Designing a minibinder against an Acinetobacter N-acetyltransferase

The binder covers a mostly helical surface of UDP-4-amino-4,6-dideoxy-N-acetyl-beta-L-altrosamine N-acetyltransferase from Acinetobacter, where hydrophobic side chains lie among polar and charged ones.

Target sequence: MKAELKKIQLNDLEMLLRWRNDVSVRKWMYSSQEISLDQHIKWYNDLSISQQQLGFIFYYNNEPMGFVSFHLDKHFCEWGFYIKPNARKGMGMILGQTAIQYAFDILGVQKIFGQVLAFNERSVSFHQKLGFQQEGLLRKHFKDSRGEFDIFQFGLLKSEWLER

Starting binder, 92 residues: MEEDLDELFSEEERRKFMEALKPVYEEYRRLFDEMERRGKEEGRDVEEFRRLYRIAEALARYFFRKAEKGKPRVADLRVLVEAYREVMEAAR

Predicted structure:
Amino acid sequence: MKAELKKIQLNDLEMLLRWRNDVSVRKWMYSSQEISLDQHIKWYNDLSISQQQLGFIFYYNNEPMGFVSFHLDKHFCEWGFYIKPNARKGMGMILGQTAIQYAFDILGVQKIFGQVLAFNERSVSFHQKLGFQQEGLLRKHFKDSRGEFDIFQFGLLKSEWLER
Amino acid sequence: MEEDLDELFSEEERRKFMEALKPVYEEYRRLFDEMERRGKEEGRDVEEFRRLYRIAEALARYFFRKAEKGKPRVADLRVLVEAYREVMEAAR
Repeated sequence: MKAELKKIQLNDLEMLLRWRNDVSVRKWMYSSQEISLDQHIKWYNDLSISQQQLGFIFYYNNEPMGFVSFHLDKHFCEWGFYIKPNARKGMGMILGQTAIQYAFDILGVQKIFGQVLAFNERSVSFHQKLGFQQEGLLRKHFKDSRGEFDIFQFGLLKSEWLER
Repeated sequence: MEEDLDELFSEEERRKFMEALKPVYEEYRRLFDEMERRGKEEGRDVEEFRRLYRIAEALARYFFRKAEKGKPRVADLRVLVEAYREVMEAAR
């Protein structure tokens, strides 16, 4: 069974837009509105020229299954991700393990940081299961039409990952 | 590796660059339309080519809008050029 990350290419953009605009994905986002092709193109253009922002397609057995991003900041990165709509069970954990290993081994960071909207209980549990430790709580830090929400801050050290 | 086009492009230079680039862009549009038409006549599945062409055109519109309102970087142009190269490869 082969799990890997591959850099986003032009041919991936239409699929990514469909994934991102599916209700099952976008409802968990900071920006839960559908994005236009123009917005998606701006995002891709900015991603392509960034030295700090990286984006990947997560593949499992040669099938595209999800998206992973990293924002590099010296010795650590902040990660973001989602699984494609209607993916089979278990893909989230495989994506998480693959992305963590990639960040520590290939990107060479010493820490992975993640932020989770408190209403996203699945993502909170997901970070806990992967061994992340909660490092903070930003009270009512995000507000949109859905309400005001806390943000949990999670960290995972390379040393913690190696000792698991 | 990156150049700051904002330092290289005065408003006059940007205007001249845009005027020079527009006919090249229009020629590629004609080329891509012909490549799609020829592919259909030859019985090829042109769906991937059409999809890539649509995305590349969206990138071109983004680049031209950015150039009109701001100061595009050399890296912005490289993204567009690489996209058009991929469309050309898909037609072969």

All structures and outcomes here come from computation, not experiment. Each mutant is made from, and compared with, the best design so far, called the parent.

1. Isoleucine goes in place of Ala83, which sits in binder helix 4 against the target's Leu10. This mutant is predicted to perform far worse than the parent, which we keep. No reliable binding pose emerges, perhaps because a branched side chain cannot fit where a methyl group did.

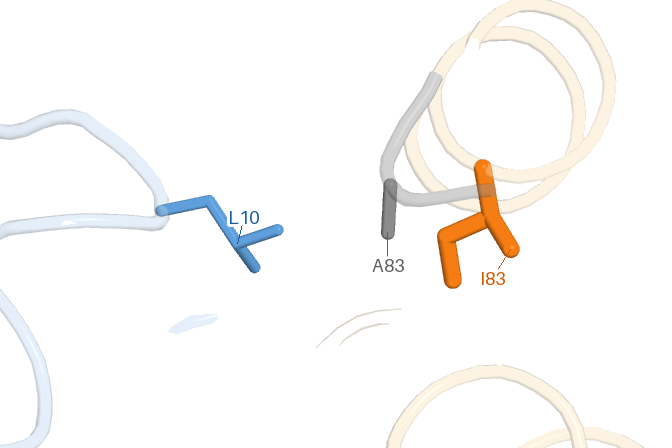
Isoleucine in place of Ala83, overlaid on the parent's pose near Leu10, with the old side chain gray, the new one orange and target residues blue. Only one of the repeated predictions is pictured each time, with dashes for its possible hydrogen bonds; some don't hold up in repeat predictions, and the text doesn't count them.

2. Helix 3 receives phenylalanine in place of Ile55, which touches target Leu10 and Leu13, and leucine in place of Phe63, which has no lasting contact. The mutant is a stronger predicted hit and becomes the parent. Phe55 lies against the target's Leu13, Glu14, Leu17, Leu37 and Ile41, while Leu63 grazes Asn45. Binder Glu86 gains a hydrogen bond to the Leu10 backbone, though Arg54 loses its salt bridge to Glu14 and Ala83 leaves Leu10. The ring plausibly helps by spanning both target helices, but the two replacements are not separated here.

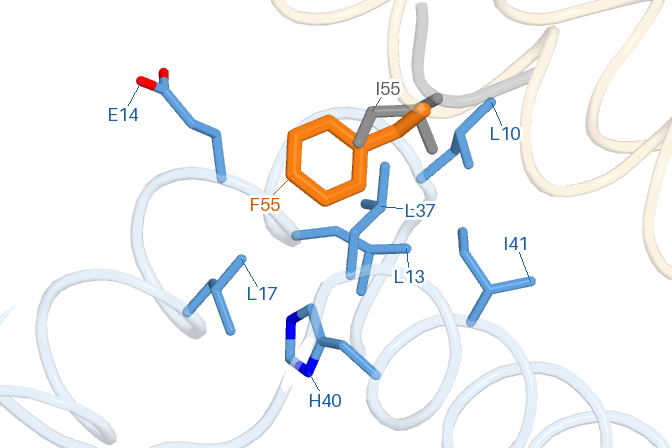
Phenylalanine in place of Ile55, with target Leu13, Leu17, Leu37 and Ile41.

3. Lysine goes in place of Glu3, which has no regular contact from helix 1, and methionine in place of Ala58, which rests on target Leu37 and Ile41 from helix 3. Should both be made, recognition is expected to deteriorate sharply, so the parent stands. The complex cannot be modelled with confidence. Crowding at position 58 is a likely cause, though the charge reversal may contribute.

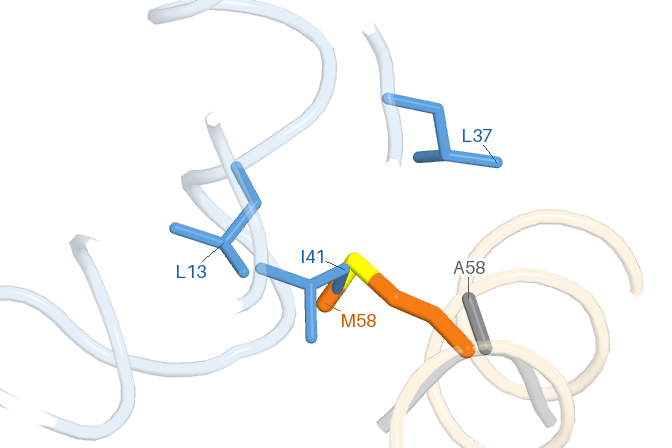
Methionine in place of Ala58, overlaid on the parent's pose near target Leu13, Leu37 and Ile41.

4. Leucine goes in place of Phe55, the ring that bridges the two target helices. This makes for a worse predicted binder and is dropped. Leu55 touches target Leu10, Leu13 and Glu14 but misses Leu17, Leu37 and Ile41. Binder Ala58 also loses Leu37, while Leu59 picks up Asn45. Hydrophobicity alone seems insufficient without the ring's reach.

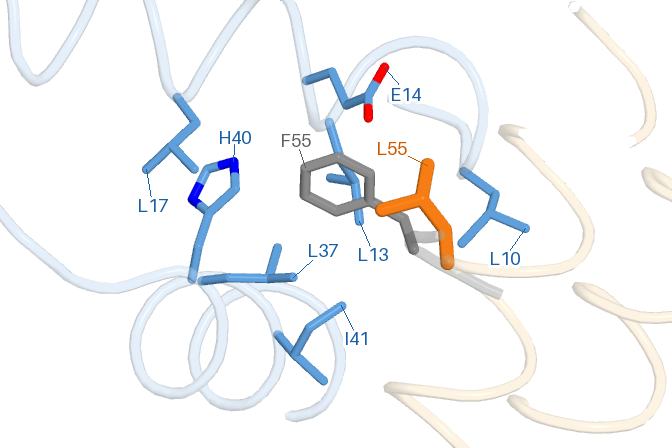
Leucine in place of Phe55, with target Leu10, Leu13, Leu17 and Leu37.

5. Tyrosine goes in place of the same Phe55, and leucine in place of Ala75, which meets target Ile49 from helix 4. If you make both, predicted binding falls steeply, so neither is kept. Tyr55 retains the ring's contacts except Leu17, and Leu75 still meets Ile49. Such similar contacts explain little. A hydroxyl in hydrophobic surroundings or extra bulk at 75 could be responsible.

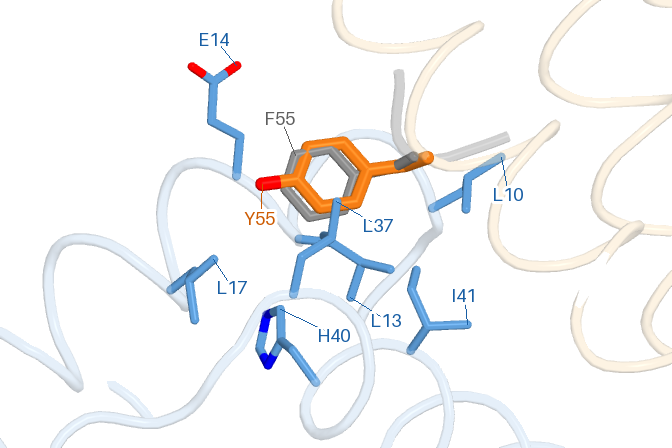
Tyrosine in place of Phe55, with target Leu13, Leu17, Leu37 and Ile41.

6. Phenylalanine goes in place of Asp6, a helix 1 residue without steady contact, and methionine in place of the bridging Phe55. The modelled interface binds worse, and the parent remains. Phe6 finds no partner, while Met55 touches target Leu10, Leu13, Glu14 and Leu37 but misses Leu17 and Ile41. A flexible chain may fill this patch less well than a ring, although position 6 could also matter.

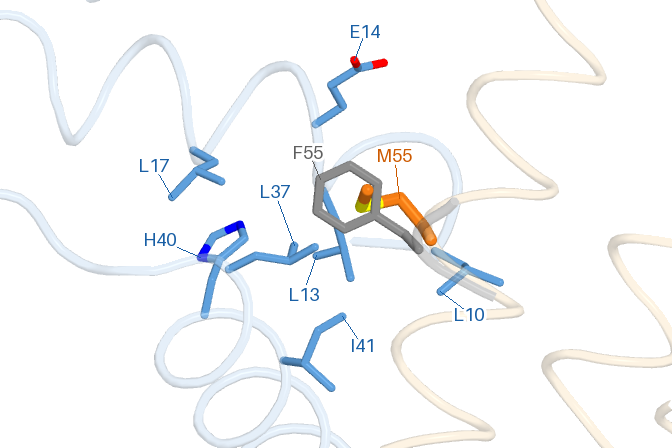
Methionine in place of Phe55, with target Leu10, Leu13, Leu17 and Leu37.

7. Phenylalanine goes in place of Leu52, which nestles against target Leu10 and Asn11 from helix 3. The mutant is predicted to perform far worse and is discarded. It yields no dependable pose, suggesting that this spot has little room for a ring.

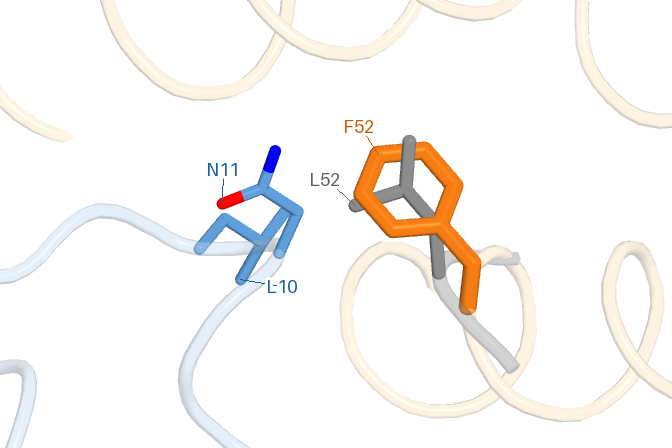
Phenylalanine in place of Leu52, with target Leu10 and Asn11.

8. Methionine goes in place of Asp6, and alanine in place of the loop residue Pro72. Neither original holds a contact with the target. The result is a stronger predicted hit and our new parent. Met6 reaches target Ile49, while Ala72 makes no lasting contact. Added hydrophobic packing may help, but so might a more adaptable loop.

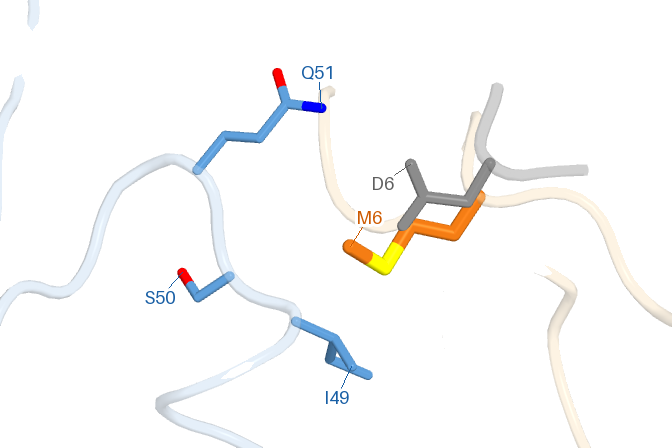
Methionine in place of Asp6, with target Ile49, Ser50 and Gln51.

9. Leucine goes in place of Phe9, a binder loop residue with no regular target contact. Should this be made, recognition is expected to improve, so it is carried forward. Leu9 also stays clear of the target, and the binder loses Arg78's hydrogen bond to the Ser48 backbone and Val79's packing against Ser48. The contacts do not explain the gain, which may arise within the binder's own fold.

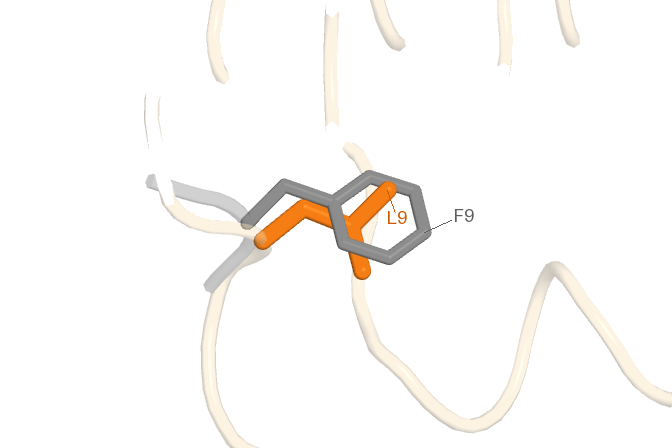
Leucine in place of Phe9, with no target residue near enough to draw.

10. Glutamine goes in place of Glu48 in helix 3, and tyrosine in place of Glu86 in helix 4. Glu48 hydrogen-bonds to target Asn11, while Glu86 lies against Gln9 and Leu10 and bonds to the backbone of Leu10 and Asn11. The pair makes for a worse predicted binder and is set aside. Gln48 only brushes Asn11. Tyr86 touches Gln9 and bonds to Asn11 but loses the backbone bonds. Carboxylates probably suit the hydrogen-bond donors here, though neither replacement is tested alone.

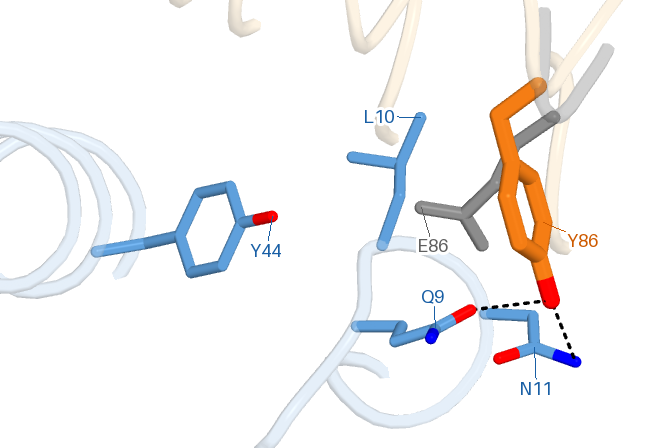
Tyrosine in place of Glu86, with target Gln9, Leu10, Asn11 and Tyr44.

11. Alanine goes in place of both Glu2, whose backbone bonds to target Gln51 from helix 1, and Arg51, which leans on target Glu14 from helix 3. If you make these, predicted binding stays put, as does the parent. Ala2 loses the bond and Ala51 still touches Glu14, so neither long side chain appears essential.

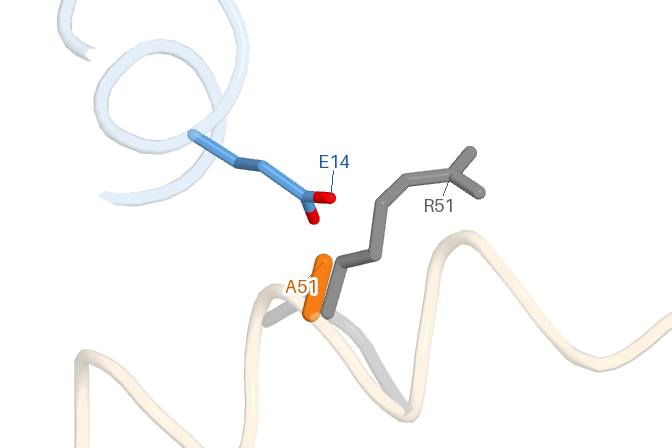
Alanine in place of Arg51, with target Glu14.

12. Glycine goes in place of Arg51, next to target Glu14, and glutamate in place of Asp76, which hydrogen-bonds to target Asn45 from helix 4. The modelled interface binds far worse, and we keep the parent. Gly51 scarcely reaches Glu14. Glu76 keeps its bond and presses against Asn45 and Ile49, but approaches the target's Asp46, while binder Glu47 nears Glu14. Binder Phe55 gains His40 and Ile41, but Met6 loses Ile49, Lys66 its bond to Asn45, and Glu86 its contact with Gln9. Repulsion between acids may be involved.

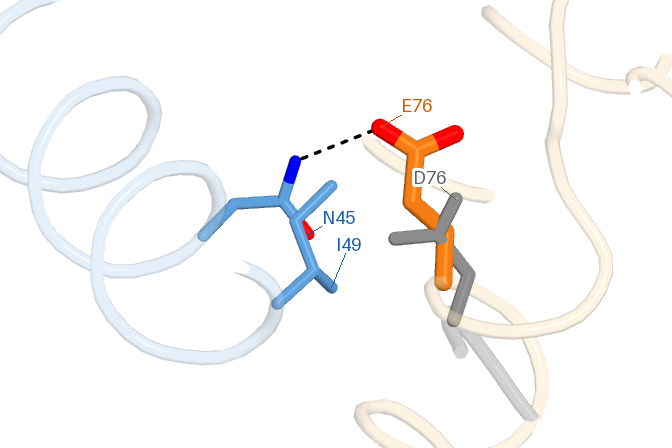
Glutamate in place of Asp76, with target Asn45 and Ile49.

13. Glutamate now goes in place of Asp76 alone, at the same bond to target Asn45. This mutant is predicted to perform far worse and is not kept. Glu76 again nears Asp46, and the same Met6, Lys66 and Glu86 contacts vanish, although binder Arg51 gains a salt bridge to Glu14 and Val79 packs against Ser48. One extra methylene is enough for the loss, probably by pushing negative charge toward Asp46 and disturbing its neighbors.

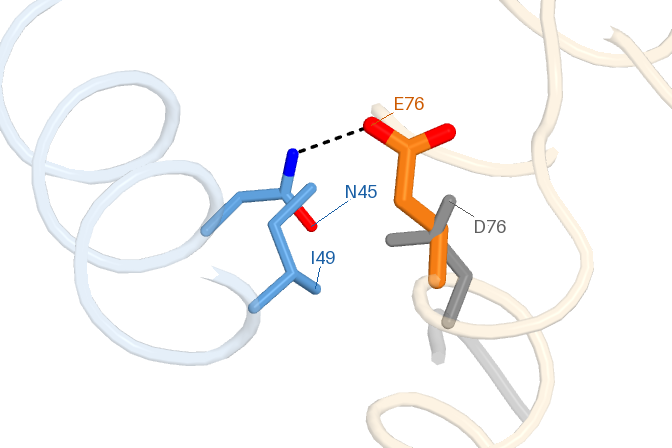
Glutamate alone in place of Asp76, with target Asn45 and Ile49.

14. Glutamine goes in place of Glu2, whose backbone bonds to target Gln51. The mutant is a comparable predicted hit, leaving the parent unchanged. Gln2 holds no contact, again suggesting that this bond matters little.

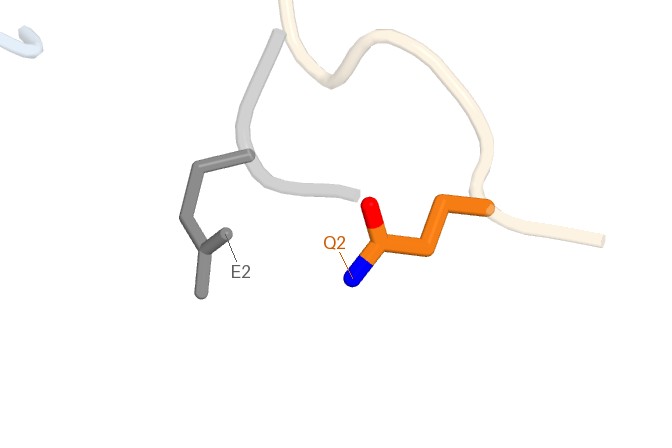
Glutamine in place of Glu2, with the parent overlaid on the mutant's pose and no target residue near enough to draw.

15. Glutamate goes in place of Asp4, which has no steady contact from helix 1, and glycine in place of Arg51, beside target Glu14. Should both be made, recognition is expected to continue much as before, and the parent stays. Glu4 finds no partner and Gly51 only skims Glu14. Binder Arg54 gains Leu37 as Met6 loses Ile49. This tolerance supports blaming Glu76 for the loss in mutant 12.

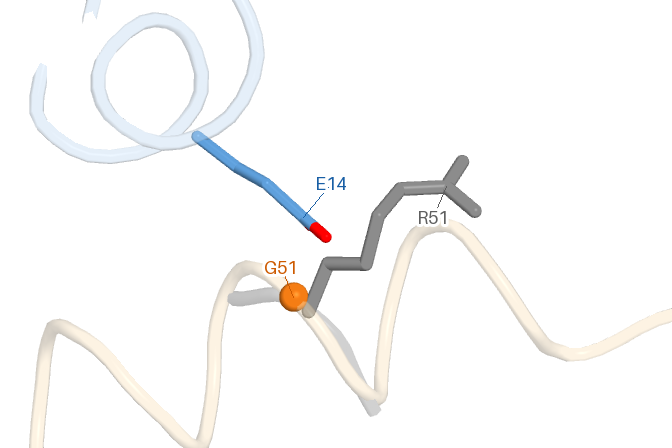
Glycine in place of Arg51, with target Glu14.

16. Aspartate goes in place of Glu2, at the bond to target Gln51, and threonine in place of Val79, which lightly touches target Asn45, Ser48 and Ile49 from helix 4. Together they make for a worse predicted binder and are dropped. Asp2 keeps the backbone bond, and Thr79 bonds to Ser48. Binder Arg51 pairs with Glu14 but nears the target's like-charged Arg18. Since position 2 has seemed tolerant, the hydroxyl at 79 may cost more in lost hydration than its bond repays.

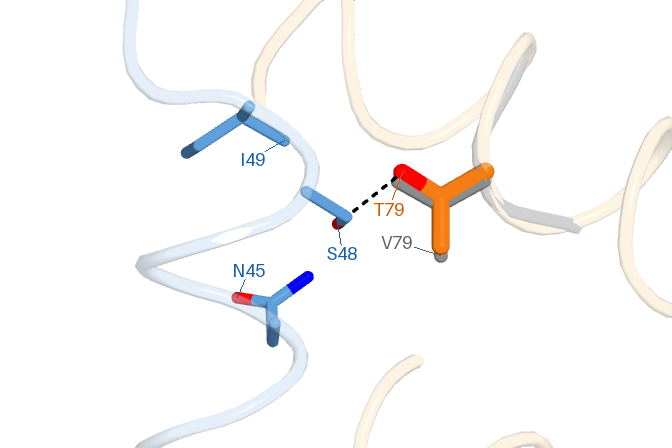
Threonine in place of Val79, with target Asn45, Ser48 and Ile49.

The best design overall is mutant 9, carrying Met6, Leu9, Phe55, Leu63 and Ala72. It has a confidently modelled interface and is predicted to bind far better than the start.

Final binder: MEEDLMELLSEEERRKFMEALKPVYEEYRRLFDEMERRGKEEGRDVEEFRRLYRFAEALARYLFRKAEKGKARVADLRVLVEAYREVMEAAR

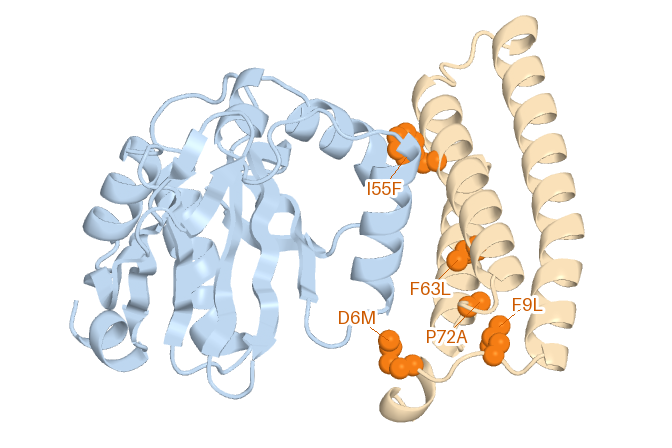
The final complex, with the target pale blue, the binder pale orange and side chains that differ from the start as orange spheres.

For this target, the predictions favor a hydrophobic face on binder helix 3. It centers on Phe55 against target Leu13, Leu17 and Leu37, with Leu52 on Leu10, a small Ala58 on Leu37 and Ile41, and Leu59 and Tyr62 around Ile41. Binder Met6 and Ala75 cover target Ile49. At the edges, they favor a short Asp76 bonding to target Asn45 alongside Lys66, and Glu48 and Glu86 bonding around Leu10 and Asn11. Away from the interface, leucine is preferred to phenylalanine at 9, while binder positions 2 and 51 appear tolerant.

The clearest things to avoid are extra bulk at 52 or 83, leucine at 55, and a longer acid at 76. Methionine at 55 or 58, tyrosine at 55 or 86, leucine at 75 and threonine at 79 are also suspect, though each was tried only with another replacement.